Substitutions in a helical minibinder modelled against an ScsC N-terminal domain protein

The starting design is an 89-residue minibinder whose two helices lie along a helical stretch of the target, a copper resistance protein ScsC N-terminal domain-containing protein from Enterobacteriaceae. All structures and outcomes described here are computed, and none has been measured in an experiment.

Target sequence: MFFIKHPFLVLTVFVTLTAPALSQAAEFTAEQKTEIGKIAEDYFIAHPEKMGEAISIYLANHPEFLVAASENLRQSQQAAAQKMKEMQDAAKKAQ

Starting binder sequence: NNKAKKKKLRRKLKIIRGIIEELIQETGDVIDEVEDNIEEAEEDIEKDGGDKPALEYLAFLYDWLEDMEDTYDVLVSQKKLVERVIADV

Predicted structure:
């Protein structure tokens, strides 16, 4: 039930990848900026391996997000272990 | 210049690979523990019959196992992606 990261990793990487490209566009119109965003989005949808590479590089430069996701996973595992003990005890008492 | 940037990036990638490797090991340990508890719960049900609490416990264990196996597979896939980037940098 706990999935490391899924929405936050994807959102964070997407914003990072598009922001530098937009900042390099000296005189794009609003319509051109929207079209550039669509082209970038379409590229990563068509090339999921490139998204994985971009995420890996982003995490290497921002390891605090991976550490936070790791901690959330460990906390979820601890909560599941506690629930296991409670349900195991309930099962034994019913016998 | 570019060599120094690539060397620094490769070092950082190896660090996050290590974090992912630790998570893979920890998740594998949880999977093993849950599998042991499933075996014990199934033996108890076979011996004593499956009342509602015992069946709910077993269902919880199987749900937890599925979640952990999915997590393990994602972590292994992420490790492979990081390793590919290390090789390409």
């Amino acid at each position: 039930m706990f999935f490391i990261k899924h929405p936050f990793l994807v959102l964070t990487v997407f914003v990072t990848l598009t922001a530098p490209a937009l900042s390099q566009a000296a005189e794009f119109t609003a319509e051109q900026k929207t079209e550039i965003g669509k082209i970038a989005e379409d590229y990563f949808i068509a090339h999921p391996e490139k998204m994985g590479e971009a995420i890996s590089i982003y995490l290497a430069n921002h390891p605090e997000f991976l550490v936070a996701a790791s901690e959330n996973l460990r906390q979820s595992q601890q909560a599941a272990a506690q629930k296991m003990k409670e349900m195991q005890d309930a099962a034994k008492k019913a016998q | 210049n570019n060599k120094a940037k690539k060397k620094k990036l490769r070092r950082k990638l190896k660090i996050i690979r290590g974090i992912i490797e630790e998570l893979i090991q920890e998740t594998g340990d949880v999977i093993d523990e849950v599998e042991d508890n499933i075996e014990e719960a199934e033996e108890d049900i076979e011996k004593d019959g499956g009342d509602k609490p015992a069946l709910e416990y077993l269902a919880f264990l199987y749900d937890w196992l599925e979640d952990m196996e999915d997590t393990y597979d994602v972590l292994v896939s992420q490790k492979k992606l990081v390793e590919r980037v290390i090789a390409d940098v």

At one end of the interface, binder Leu9, Leu13, Ile16, Ile19, Leu81 and Val85 cover the target between Gly52 and Leu66, and binder Asp88 lies near target Glu53. In the middle, binder Glu22 and Glu26 form salt bridges with target Arg74, and binder Met68 rests against target Gln77. Farther along, binder Tyr57, Phe60, Leu61 and Trp64 gather around target Met84. Each variant is made from, and compared with, the best design so far, called the baseline.

Asp48→Ser with Thr71→Trp seems to diminish predicted affinity. In the starting binder, Asp48 in the first helix meets target Gln95, while Thr71 in the second only grazes target Phe2 and Leu73. The variant cannot be placed reliably on the target, so its contacts offer no explanation and neither substitution can be singled out.

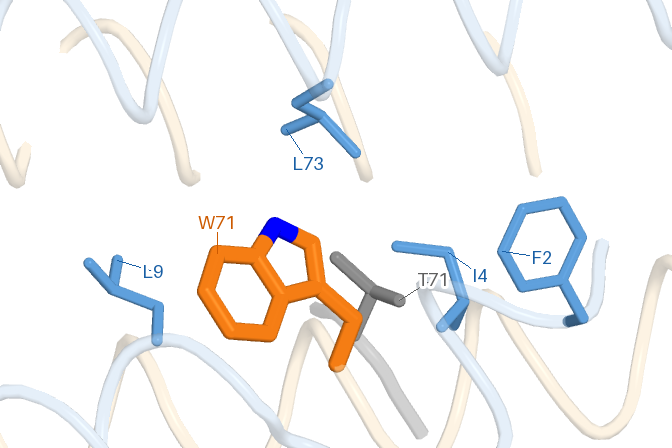
Thr71→Trp is shown with target Phe2, Ile4, Leu9 and Leu73, with the old side chain gray, the new one orange and target residues blue. In every panel, a dashed line is a polar contact in that particular model; the description keeps to bonds found in a majority of the models.

If the binder carries Met68→Phe, it is predicted to bind far less strongly. The methionine, in the second helix, lies against target Gln77, whereas phenylalanine yields no dependable arrangement of the complex. A rigid ring may fit poorly where a flexible aliphatic chain can settle.

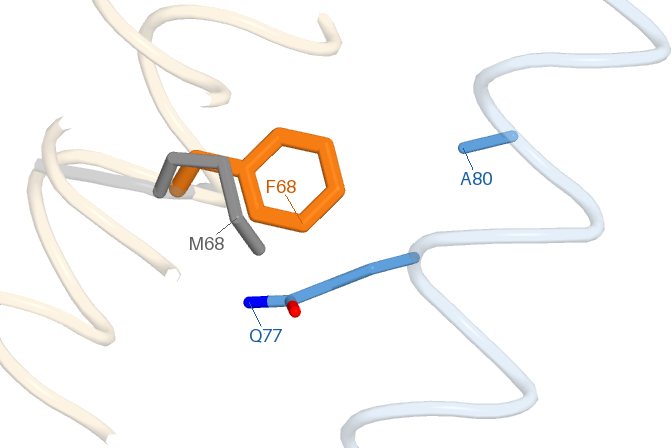
Met68→Phe is shown with target Gln77 and Ala80.

The computed affinity of the variant with Asp48→Tyr and Trp64→Phe comes out about even with the baseline. Phenylalanine retains the tryptophan's contacts with target Ala80, Ala81 and Met84, suggesting that a smaller ring can cover this nonpolar patch, while the tyrosine only brushes target Gln95. A hydrogen bond to target Gln77 appears and one to Gln88 disappears. The starting design remains the baseline.

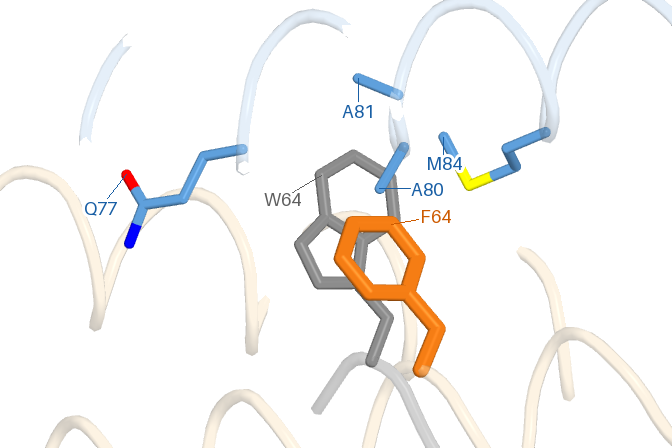
Trp64→Phe is shown with target Gln77, Ala80, Ala81 and Met84.

Leu81→Asp is predicted to favor complex formation greatly. Both side chains sit against target Gly52, but elsewhere binder Val82 gains packing and a backbone hydrogen bond with target Ser56, and binder Tyr57 reaches target Ala91. The benefit may therefore come from a better seating of the second helix as a whole. This variant becomes the baseline.

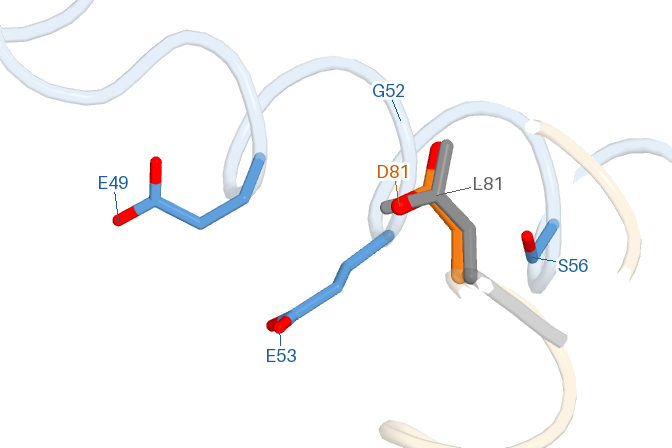
Leu81→Asp is shown with target Glu49, Gly52, Glu53 and Ser56.

With Asp48→His in place, the target is expected to be engaged about as well as by the baseline. The aspartate now scarcely reaches target Gln95, whereas histidine packs against it and forms a hydrogen bond. Gln95 ends the target chain outside the helix, where an added contact may be worth little. The substitution is not kept.

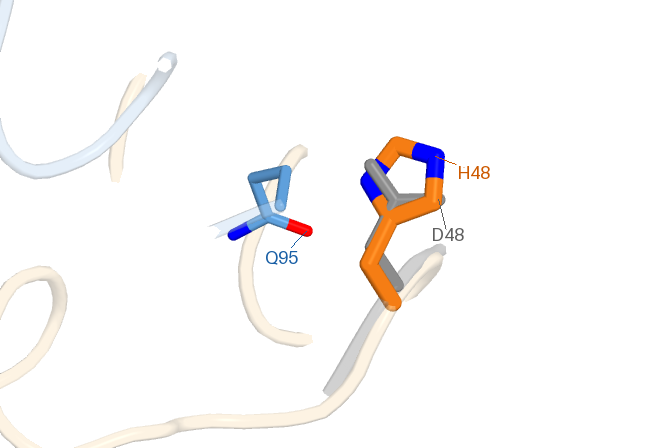
Asp48→His is shown with target Gln95.

Asp48→Asn seems to leave predicted affinity intact. The amide, like the acid, only skims target Gln95, and binder Tyr57 loses its contact with target Ala91. The negative charge here appears dispensable, and the baseline is unchanged.

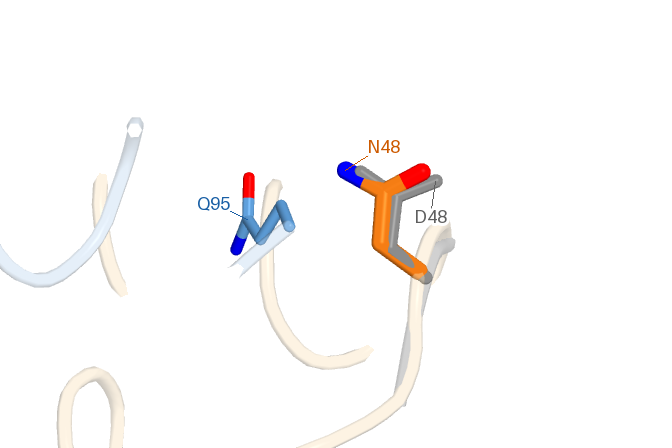
Asp48→Asn is shown with target Gln95, with the old binder superimposed on the new pose.

If the binder receives Asp51→Ser and Asp88→Lys, it is predicted to bind more strongly. Binder Asp88 holds a negative charge near target Glu53, and lysine turns that likely repulsion into a salt bridge, although it also approaches the positive target Lys50. Binder residue 51, in the loop, stays marginal to the interface, while nearby Pro53 gains contact with target Ala90. The charge reversal is a plausible cause but is not tested alone. Both substitutions are carried forward.

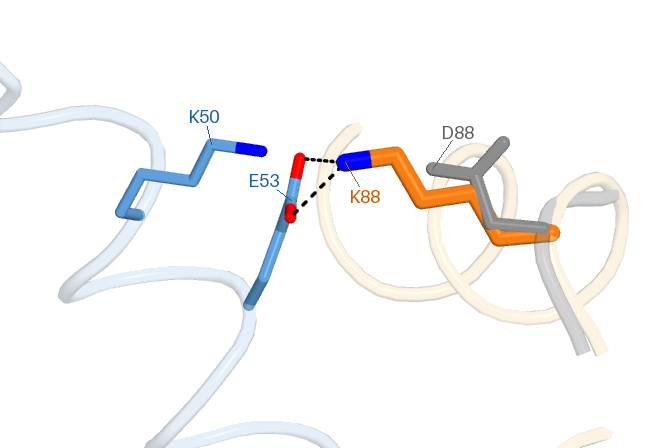
Asp88→Lys is shown with target Lys50 and Glu53.

The modelled affinity of the Glu26→Phe and Tyr57→Phe variant comes out roughly level with the baseline. The salt bridges from binder Glu22 and Glu26 to target Arg74 both disappear, but the new Phe26 lies across target Leu73, Arg74 and Gln77, perhaps compensating. Binder Phe57 keeps target Met84, Met87 and Gln88 and releases Ala91. Neither substitution is retained.

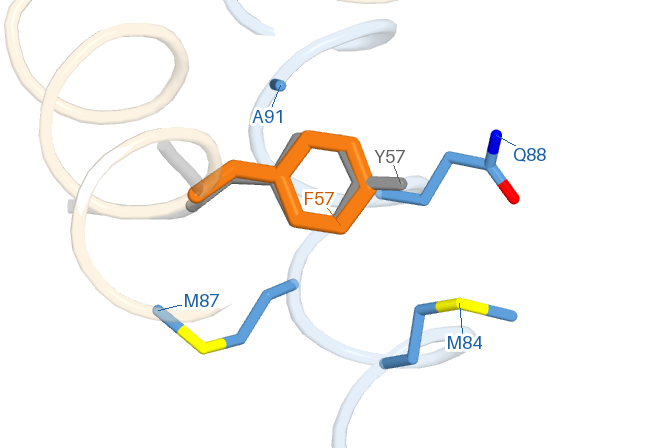
Tyr57→Phe is shown with target Met84, Met87, Gln88 and Ala91.

The combination of Leu13→His, Trp64→Leu and Val82→Ser likely disfavors complex formation in the model. Binder Leu64 reaches only target Ala80, giving up the tryptophan's packing with Ala81 and Met84 and its current hydrogen bond to Gln77. The histidine shifts from target Ser56 to Ile57, the serine loses the backbone hydrogen bond with Ser56, and binder Lys12 leaves target Ala60 and Asn61. With losses in several places, the cost cannot be assigned to one substitution.

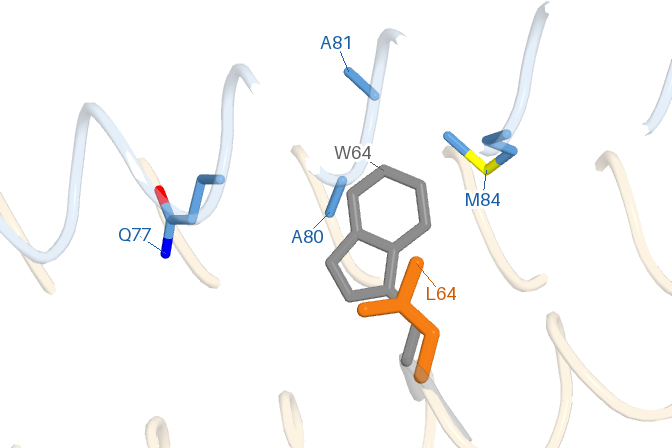
Trp64→Leu is shown with target Gln77, Ala80, Ala81 and Met84.

With Ile20→Tyr, Asp48→Tyr and Met68→Leu in place, the target is predicted to be engaged better than by the baseline. Binder Tyr20 packs against target Leu66, which the shorter isoleucine hardly reaches. Binder Tyr48 and Leu68 preserve the contacts with target Gln95 and Gln77, respectively, and the hydrogen bond to Gln77 passes from binder Trp64 to Thr27. Fuller burial of target Leu66 may contribute, although no substitution is isolated. All three enter the baseline.

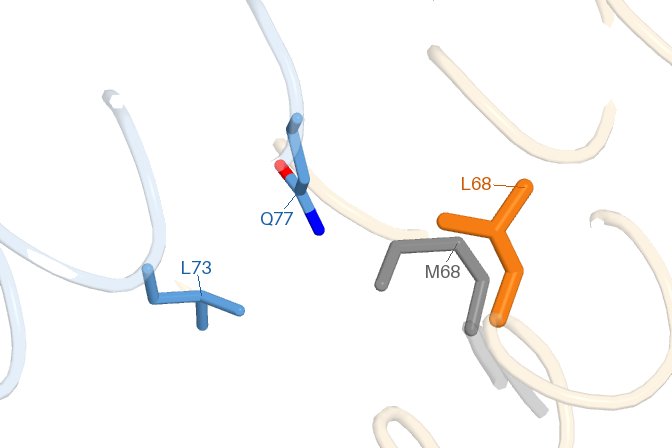
Met68→Leu is shown with target Leu73 and Gln77.

Leu23→Thr appears to leave computed affinity about where it is. The shorter, more polar side chain largely withdraws from target Ser70 and Leu73, and binder Glu22 loses its salt bridge with target Arg74. These central contacts seem to tolerate some loosening. Leucine stays in the baseline.

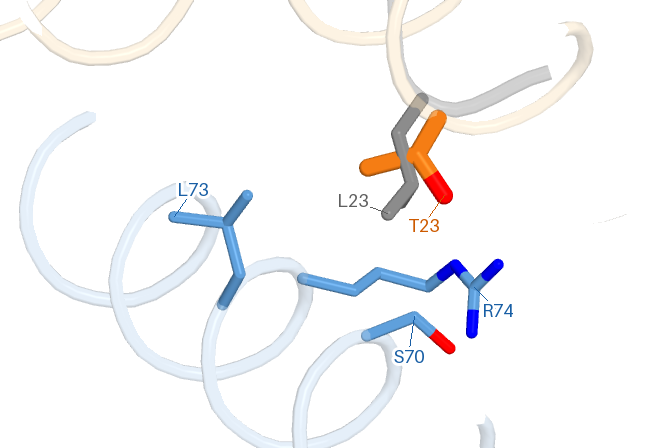
Leu23→Thr is shown with target Ser70, Leu73 and Arg74.

If the binder is altered by Phe60→Ala, it is expected to bind about as strongly. Alanine still meets target Met84 and Met87 but no longer Ala80 or Lys83, and binder Asn37 also parts from Met84. The flanking binder rings, Tyr57 and Trp64, may cover enough of this surface by themselves. The baseline keeps phenylalanine.

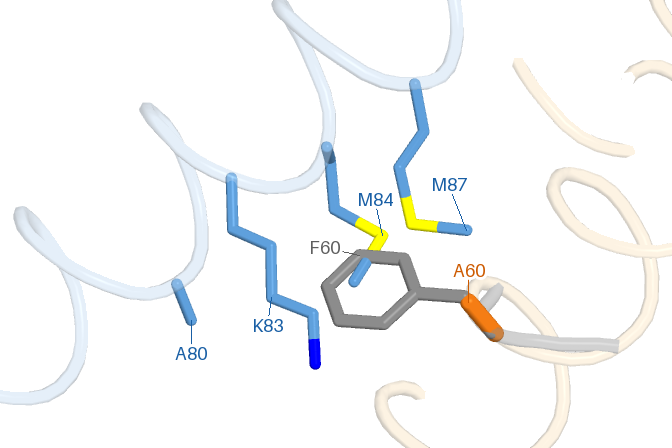
Phe60→Ala is shown with target Ala80, Lys83, Met84 and Met87.

The predicted affinity of the Ile19→Thr and Asp81→Gly variant comes out behind the baseline. Threonine still contacts target Leu66, but glycine has no side chain to rest on target Gly52, and binder Lys12 loses its hydrogen bond to target Asn61. Glycine may also loosen the second helix, and threonine offers less nonpolar surface, so either could be responsible.

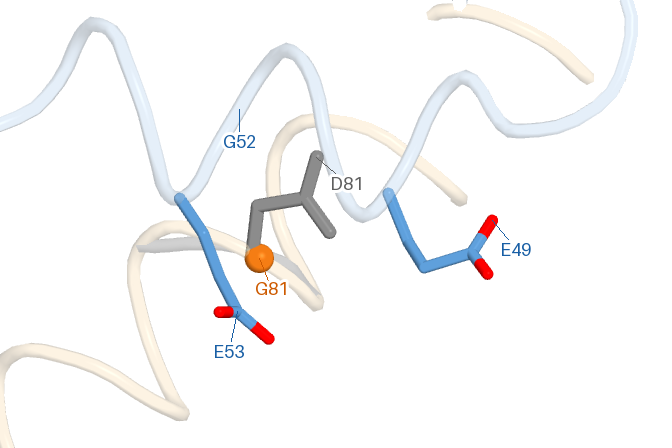
Asp81→Gly is shown with target Glu49, Gly52 and Glu53, with the old binder superimposed on the new pose.

Val30→Arg is predicted to leave complex formation essentially unaffected. The valine, in the first helix, is only just within reach of target Gln77. Arginine extends toward target Gln78 and Ala81 without a firm contact, while binder Leu23 gains packing with target Arg74. The position appears peripheral, and valine is retained.

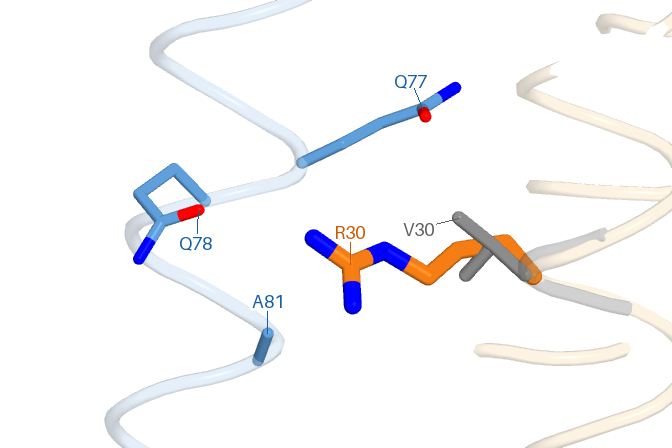
Val30→Arg is shown with target Gln77, Gln78 and Ala81.

With Leu13→Tyr, Thr27→His and Ser51→Phe in place, modelled engagement of the target is worse than in the baseline. Tyrosine, like histidine earlier at this position, trades target Ser56 for Ile57. Binder His27 keeps the hydrogen bond to target Gln77 and packs against it, but binder Leu68 loses that residue. The phenylalanine stays at the fringe near target Ala94. A ring may be unsuited to binder position 13, though both variants suggesting this carry other substitutions.

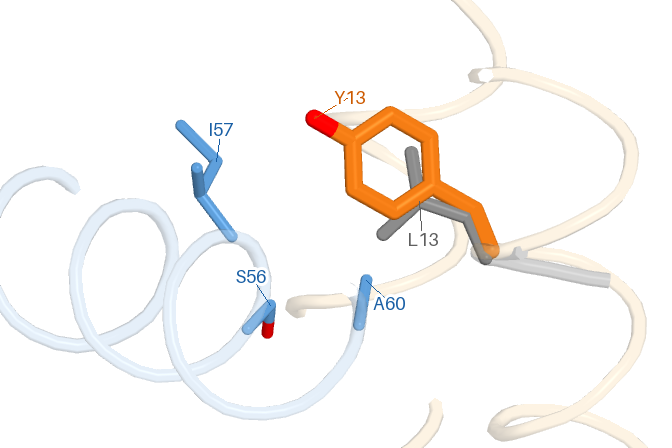
Leu13→Tyr is shown with target Ser56, Ile57 and Ala60.

Val82→Asn seems to preserve predicted affinity. A hydrogen bond from asparagine to target Ser56 replaces the backbone hydrogen bond seen with valine. Binder Leu13 slips off that serine while binder Ile16 gains target Pro63, so the exchanges may roughly cancel. The substitution is not carried forward.

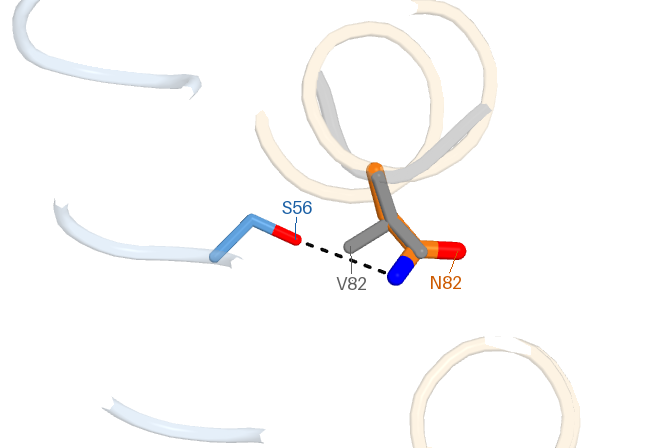
Val82→Asn is shown with target Ser56.

If the binder takes Lys12→Tyr, Val30→Ile and Tyr57→Thr, it is predicted to bind far less strongly. Binder Tyr57 spans target Met84, Met87, Gln88 and Ala91, whereas threonine holds only Met87, through packing and a hydrogen bond to its backbone. Binder Tyr12 lacks the lysine's hydrogen bond to target Asn61. The isoleucine gains target Gln77, but binder Thr27 and Leu68 lose it. Removal of the broad ring is a plausible contributor, though its share is unknown.

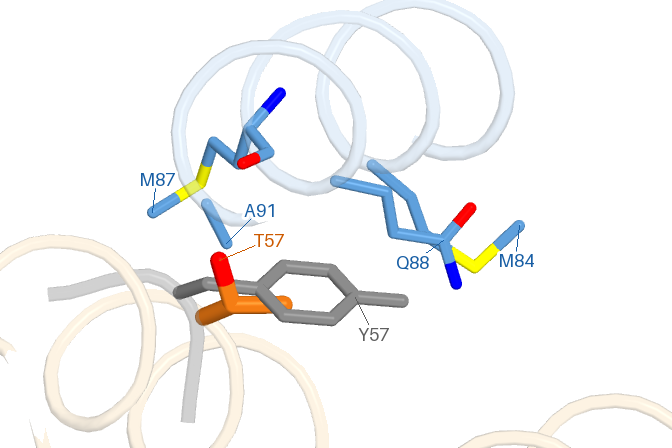
Tyr57→Thr is shown with target Met84, Met87, Gln88 and Ala91.

The computed affinity of the Leu9→Met variant comes out about even with the baseline. Both side chains make only glancing contact with target Ile57, Ala60 and Asn61, and binder Leu13 loses target Ser56 without evident cost. One nonpolar chain seems as serviceable as the other at this edge, and leucine is kept.

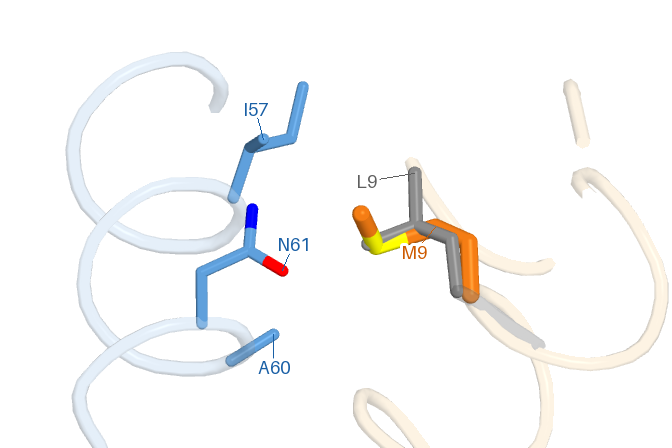
Leu9→Met is shown with target Ile57, Ala60 and Asn61.

The best design overall carries Ile20→Tyr, Asp48→Tyr, Asp51→Ser, Met68→Leu, Leu81→Asp and Asp88→Lys. Its interface is modelled with confidence, and it is predicted to bind far better than the starting design.

Final binder sequence: NNKAKKKKLRRKLKIIRGIYEELIQETGDVIDEVEDNIEEAEEDIEKYGGSKPALEYLAFLYDWLEDLEDTYDVLVSQKKDVERVIAKV

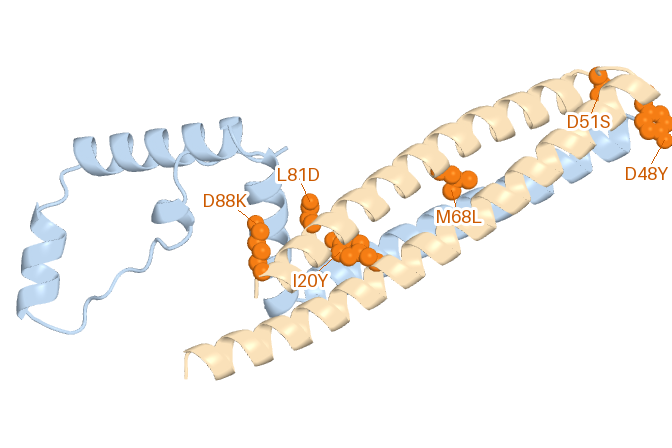
The whole final complex is shown with the target pale blue, the binder pale orange and the side chains that differ from the start as orange spheres.

The predictions favor a binder that follows the target's helical surface and covers two largely nonpolar patches. Around target Ala80, Met84 and Met87, they favor aromatic side chains at binder positions 57 and 64. Phenylalanine is tolerated at either, while variants that include Thr57 or Leu64 fall behind; position 60 can shrink to alanine. Around target Ala60 and Leu66, the favored binder has aliphatic residues at 13, 16 and 19, tyrosine at 20, and Lys12 hydrogen bonding to target Asn61. Between the patches, leucine or methionine at binder position 68 suits target Gln77.

Near target Gly52 and Glu53, the predictions favor aspartate over leucine at binder position 81, the only gain traced to a single substitution, and lysine at 88 opposite the target's acid. They argue directly against phenylalanine at binder position 68 and, less certainly because other substitutions accompany them, against rings at 13, tryptophan at 71 and glycine at 81. Single substitutions at binder positions 9, 23, 30, 48 and 82 change predicted binding little, even where they add a contact.